Fitting a helical minibinder to a DUF3168 domain-containing protein

The site on this DUF3168 domain-containing protein poses a mixed chemical problem. Leucines and tryptophans lie among acidic side chains, amides and exposed backbone, so a binder has to cover greasy surface without stranding the polar groups beside it. All structures here, and all outcomes for binding, are predicted computationally rather than measured.

Target sequence: MTTPAILMRQRIEAALTGLLGAYTLPGGEVVPAINLGDPPEGTTVQGLECLIATNPKPITPDMFGIPDLPRAYPVRLVNHDGGPDALQDATNALAQVFWPFWDEPRLQEATADIPEQSTMSLLYDPSQFLEETP

Starting binder: SSRERFKLHLRLMRPLRRVMKRLQRVVSPSQREALKAFYLEQFAVLQRVVAEALPEEADEAERDFAARVERAGRAFARRQGLDPDAIFA

In silico complex, binder last:
Amino acid sequence: MTTPAILMRQRIEAALTGLLGAYTLPGGEVVPAINLGDPPEGTTVQGLECLIATNPKPITPDMFGIPDLPRAYPVRLVNHDGGPDALQDATNALAQVFWPFWDEPRLQEATADIPEQSTMSLLYDPSQFLEETP
Amino acid sequence: SSRERFKLHLRLMRPLRRVMKRLQRVVSPSQREALKAFYLEQFAVLQRVVAEALPEEADEAERDFAARVERAGRAFARRQGLDPDAIFA
């Protein structure tokens, strides 16, 4: 079943083509490092990881003048030793596809225990799916 | 450095987001394509400012971009038949 969250994941993954790192799942399968919510326990990650929240924030129509209620999906980009430009390249790629960023993108610099990461909210616009339907 | 450019990028996103949120509140569905084109144009300007600014120019670049993007937003509003003073009050 294709839900709005799955469609957003697909659009985000497409926008990040060539930028994502890799998960190694507990069974050994290697997949792009992007997931709705946390990956399965025992997953290892290398490079740029993209975590999409499963509980999007509702948006009131009057803030964007849109009659349908779009949703803002919190996204966290985590740089697991993927190079100094990984967060910037991913942020630039997302900014060209998603419109407009709902919340201000933020940077949290790395600590000894926590990789650097950037957070943002990406707007899901349900009119995009209606355009494909009619 | 790459990190300083990324920080400037995030700083410049603030005024761009502010202009876009105000315009989006008032545009009709028929104006969405024009607004998207306006956003991409201003984002290209943002990228050029980030690429060209020296580190010591970051504060000035931010102030100049903020003024530029608001002027562009007002011009866009006028072209769409909207009232820029009401939008950017």

Each variant is compared with its parent, the best design up to that point. The binder meets the site with two helices. In what follows, residues numbered up to 50 are the binder's, and those with higher numbers are the target's.

What happens when p.Arg14Leu and p.Leu35Val are made together? Arg14, in the first helix, forms a salt bridge with the target's Glu104, and Leu35, in the second, rests on Trp99. Result: the variant ranks about level with the parent, which stays. Both new residues keep their neighbours. The salt bridge goes, but one appears between Arg5 and Asp85, perhaps compensating.

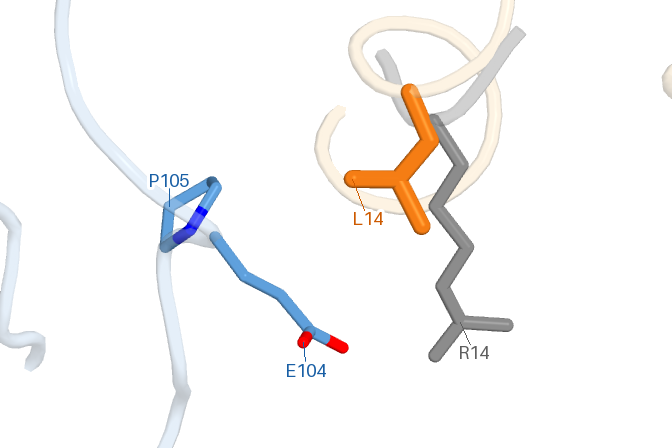
p.Arg14Leu beside Glu104 and Pro105, with the old side chain in gray, the new one in orange and target residues in blue. Dashes in these pictures mark polar contacts in a single prediction; the text follows the consensus of the predictions, so the two can differ.

What does p.Lys36Arg do? Lys36, in the second helix, only grazes the target's Trp99. Result: predicted affinity is essentially unchanged, and the substitution is not kept. Arginine brushes Gln96 as well, but gains no firm hold.

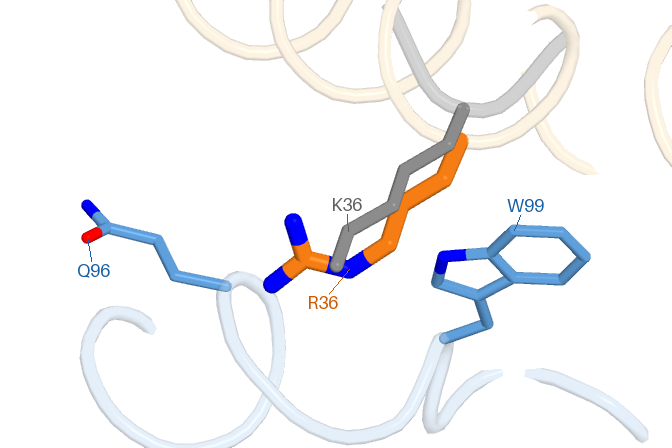
p.Lys36Arg near the target's Gln96 and Trp99.

How does the binder respond to p.Arg3Tyr with p.Arg17Asp? Arg3 lies against Leu107 and pairs with Glu109 and Glu116. Arg17 hydrogen-bonds to the backbone of Phe101 and Trp102 and leans on Asp103 and Glu104. Result: the variant ranks far lower, with no reliable binding pose. Removing two positive charges and adding a negative one probably suits this acidic surface poorly, though the substitutions cannot be judged separately.

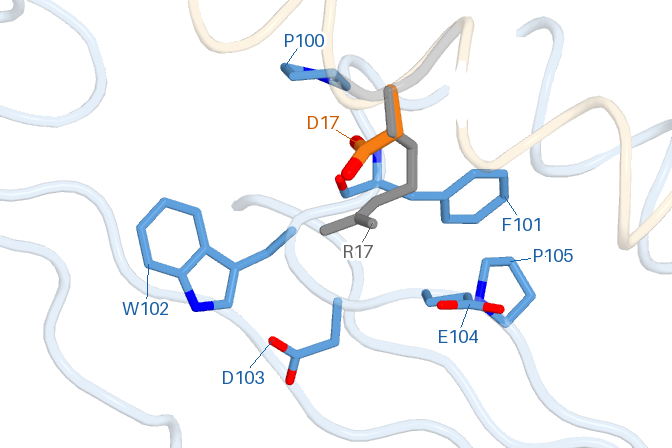
p.Arg17Asp, laid onto the parent's pose, beside the target's Pro100 to Pro105.

What about p.Ser2Tyr, at the start of the first helix? Ser2 hydrogen-bonds to the target's Asp85. Result: the change is expected to reduce affinity. Tyrosine lies against Pro84 instead, apparently a poor exchange for the hydrogen bond.

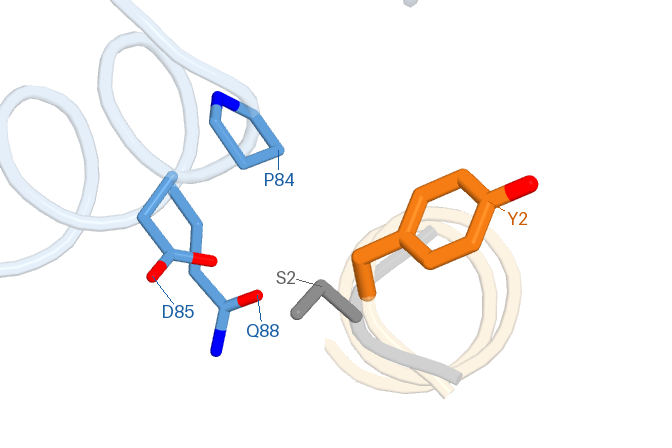
p.Ser2Tyr with the target's Pro84, Asp85 and Gln88.

What follows from pairing p.Arg14Tyr with p.Gln47Tyr? Arg14 has its salt bridge to Glu104, while Gln47, in the second helix, lightly touches Asn92 and Gln96. Result: predicted affinity falls sharply, and no dependable pose emerges. The leucine variant tolerated losing that bridge, so the bulk of either ring is a likelier cause.

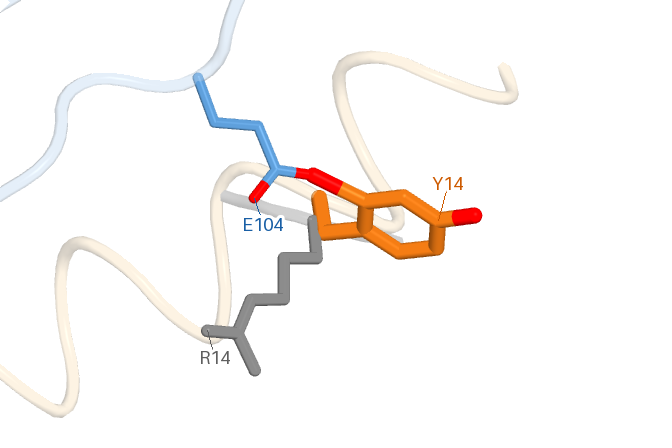
p.Arg14Tyr next to the target's Glu104.

How does p.Phe6Ser fare? Phe6, in the first helix, nestles among the target's Leu87, Gln88, Thr91 and Leu107. Result: it ranks far below the parent, and its placement is uncertain. Serine is presumably too small to fill this largely nonpolar pocket.

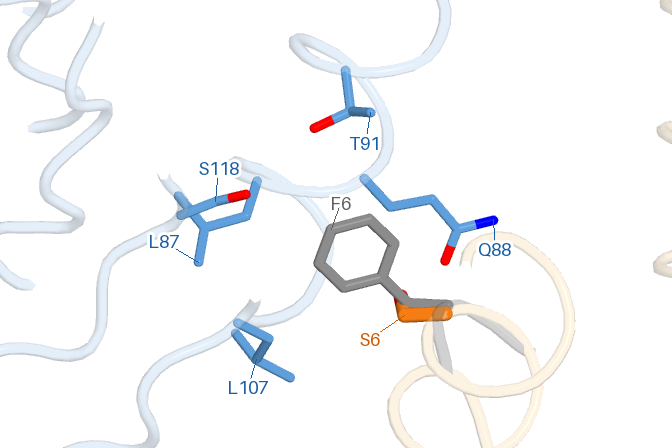
p.Phe6Ser, laid onto the parent's pose, among the target's Leu87, Gln88, Thr91, Leu107 and Ser118.

Does p.Arg25Gln make a difference? Arg25, late in the first helix, skims the target's Asp62, Met63 and Phe64. Result: the ranking holds steady, and the parent remains. Glutamine makes no lasting contact, suggesting that this position contributes little.

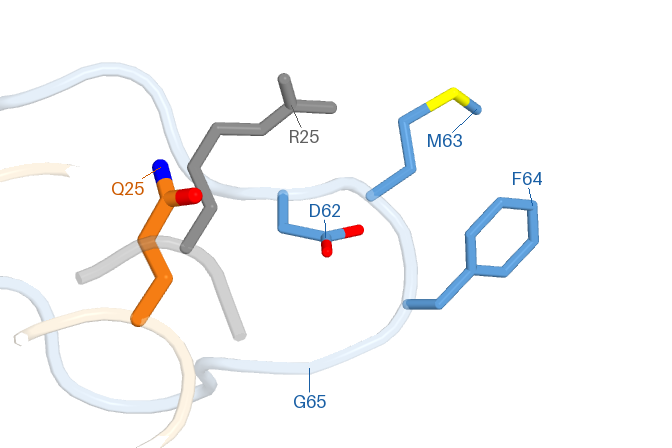
p.Arg25Gln near the target's Asp62 to Gly65.

What is the effect of p.Phe6Leu with p.Tyr39Phe? Phe6 occupies the pocket by Leu87 and Leu107. Tyr39, in the second helix, sits on Ala95 and hydrogen-bonds to its backbone. Result: the pair is expected to reduce affinity greatly, and yields no trustworthy pose. One change removes a ring and the other a hydroxyl, and either or both could be responsible.

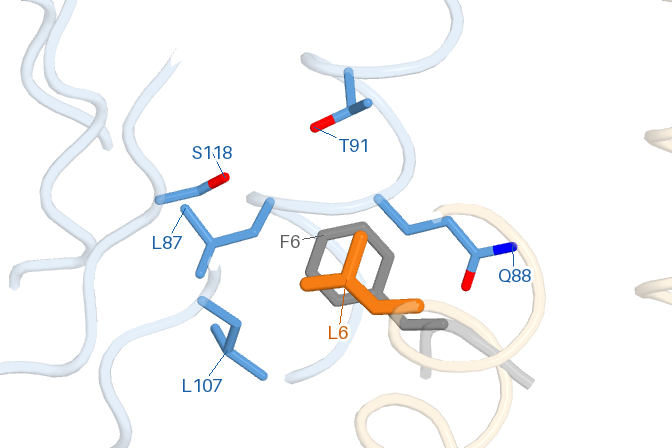
p.Phe6Leu among the target's Leu87, Gln88, Thr91, Leu107 and Ser118.

Where does p.Phe6Tyr rank? The parent's phenylalanine touches Leu87, Gln88, Thr91 and Leu107, with no hydrogen bonds. Result: it ranks higher and becomes the parent. Tyrosine keeps that packing and adds hydrogen bonds to the target's Thr91 and Ser118, although Arg3 loses its bridge to Glu109. The pocket seems to suit a ring with a polar tip.

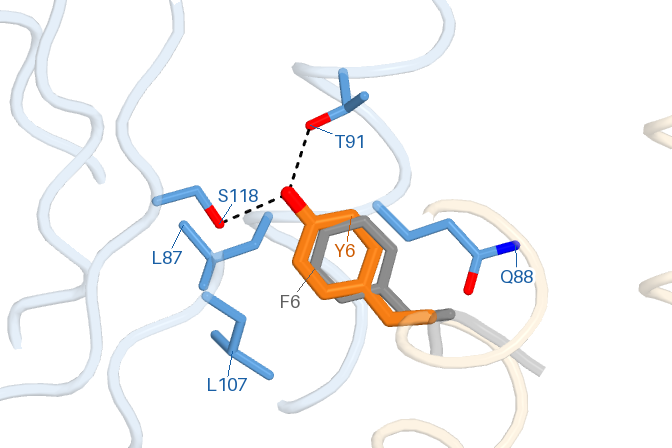
p.Phe6Tyr with the target's Leu87, Gln88, Thr91, Leu107 and Ser118.

What do p.Gln24Arg and p.Lys36Arg do together? In this parent, Gln24 of the first helix lies against Phe64 and Pro100, and Lys36 against Trp99. Result: they are expected to enhance affinity, and both carry forward. Arg24 packs against Phe64 and Leu123, hydrogen-bonds to the Trp99 backbone and forms a salt bridge with Asp125. Arg36 stays on Trp99, while Lys21 and Arg32 gain hydrogen bonds to the Trp102 backbone and Ser127, respectively. Since p.Lys36Arg alone was neutral earlier, the reach and charge of Arg24 are the likelier explanation, though it is never tested alone.

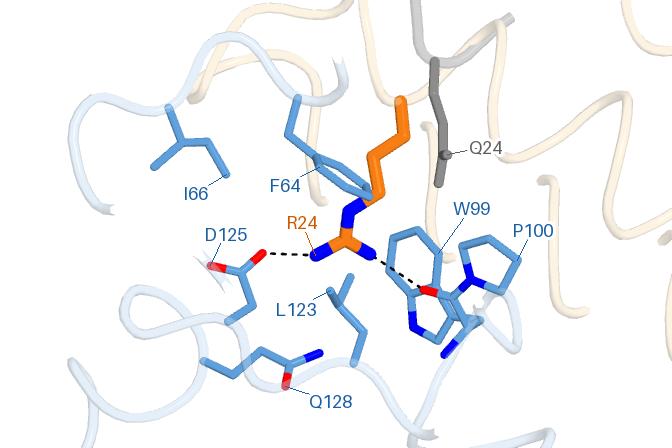
p.Gln24Arg among target residues including Phe64, Trp99, Pro100, Leu123 and Asp125.

How does p.His9Asn compare? His9, in the first helix, now rests against the target's Asn92. Result: this variant outranks the parent and replaces it. Asn9 hydrogen-bonds to Asn92, the Tyr6 backbone bonds to Gln88, and Met13 reaches Thr91. The smaller amide may let the helix settle more snugly.

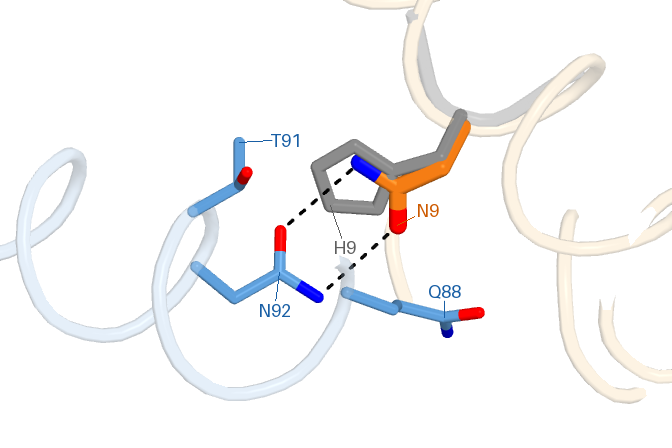
p.His9Asn with the target's Gln88, Thr91 and Asn92.

What comes of p.Tyr6Asp? Tyr6 fills its pocket and hydrogen-bonds to Gln88, Thr91 and Ser118. Result: the substitution is expected to reduce affinity. Aspartate retains only packing against Gln88, probably because a short, charged side chain can neither cover the leucines nor reach Ser118.

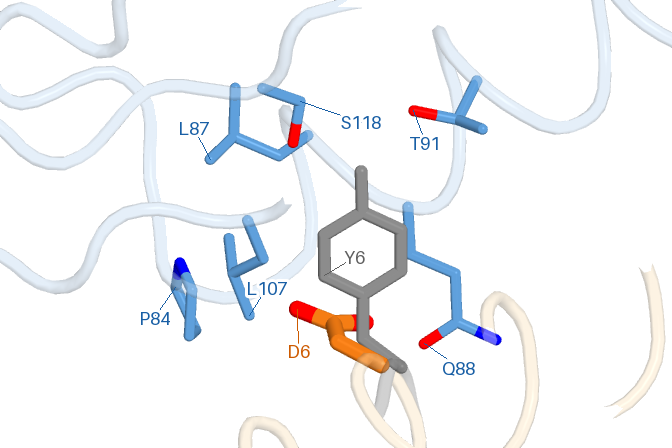
p.Tyr6Asp among target residues including Leu87, Gln88, Thr91, Leu107 and Ser118.

Do p.Arg3Asn and p.Ser28Leu shift the ranking? Arg3 touches Leu107 and pairs with Glu116, while Ser28, in the loop between the helices, has no persistent target contact. Result: the variant ranks about the same and is not adopted. Asn3 stays on Leu107 and hydrogen-bonds to Glu116, so a charge seems optional here. Leu28 finds no partner, and Ser2 loses its contacts with Pro84 and Asp85.

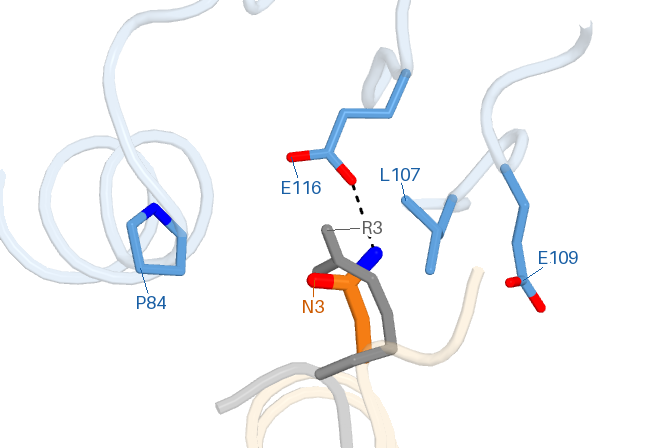
p.Arg3Asn with the target's Pro84, Leu107, Glu109 and Glu116.

What does p.Arg32Lys change? Arg32, early in the second helix, packs against the target's Ser127 and hydrogen-bonds to it. Result: affinity is expected to stay much the same, so arginine remains. Lysine forms a salt bridge with Asp125 instead, seemingly an even trade.

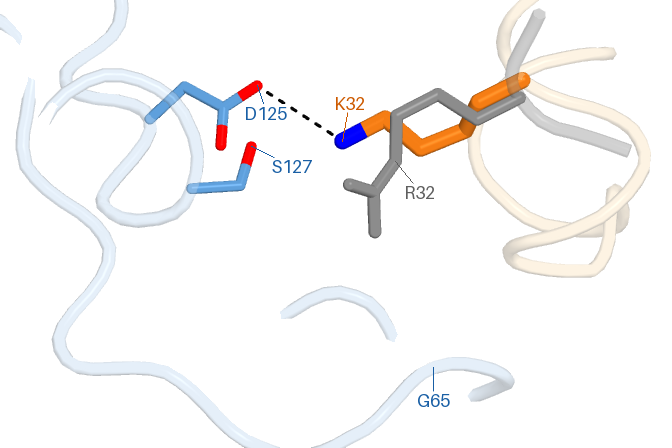
p.Arg32Lys near the target's Gly65, Asp125 and Ser127.

How do p.Tyr6Leu and p.Val50Ser fare together? Tyr6 both packs and hydrogen-bonds in its pocket, while Val50, in the second helix, just brushes Gln88. Result: the variant ranks lower. Leu6 still touches Leu87, Gln88 and Leu107 but loses Thr91 and the hydrogen bonds, and Ser50 makes no stable contact. Position 6 is the more plausible cause, though it is not isolated here.

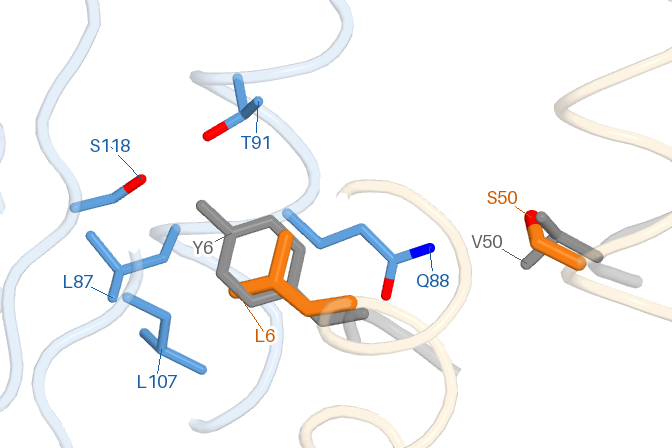
p.Tyr6Leu and p.Val50Ser, with the target's Leu87, Gln88, Thr91, Leu107 and Ser118.

What about p.Tyr39Ile? Tyr39 lies against the target's Ala95 and Trp99 and hydrogen-bonds to the Ala95 backbone. Result: predicted affinity drops, and the parent stays. Isoleucine scarcely reaches Trp99, and the hydrogen bond from Lys21 to Trp102 and the salt bridge from Arg24 to Asp125 also disappear. The long ring and its hydroxyl probably help seat this part of the binder.

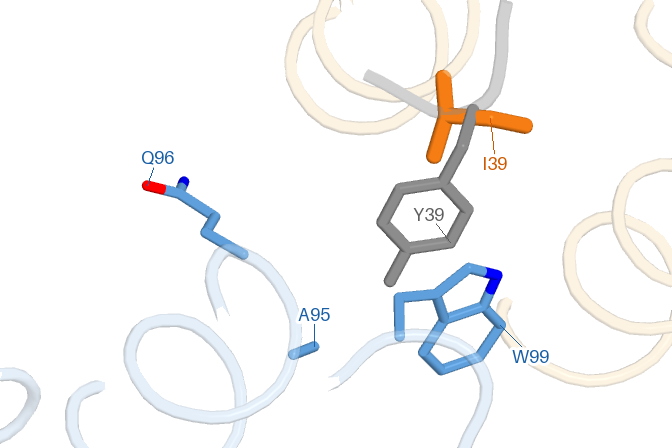
p.Tyr39Ile with the target's Ala95, Gln96 and Trp99.

The best design overall carries p.Phe6Tyr, p.His9Asn, p.Gln24Arg and p.Lys36Arg. It ranks far higher than the starting binder, and its interface is predicted with confidence.

Final binder: SSRERYKLNLRLMRPLRRVMKRLRRVVSPSQREALRAFYLEQFAVLQRVVAEALPEEADEAERDFAARVERAGRAFARRQGLDPDAIFA

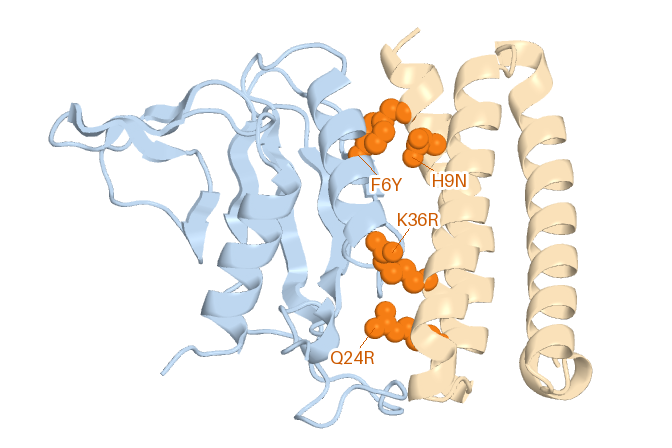
The final complex, with the target in pale blue, the binder in pale orange and the side chains that differ from the start as orange spheres.

For this target, the predictions favor two tyrosines that both pack and hydrogen-bond: one at binder position 6, between Leu87 and Leu107 and reaching Thr91 and Ser118, and one at 39, against Ala95. They also favor a small amide at 9 facing Asn92, serine over tyrosine at 2 beside Asp85, and probably arginine at 24 near Asp125. In the final model, Arg17 and Lys21 hold the backbone around Trp102, while Leu10, Met13, Met20, Leu35, Leu40 and Phe43 supply nonpolar packing, although most of these are never varied. Positions 3, 25, 28, 32 and 36 look tolerant of modest changes. The predictions argue against giving up the ring at 6 or 39 and, less certainly because the changes came in pairs, against an acid at 17 or bulky rings at 14 and 47.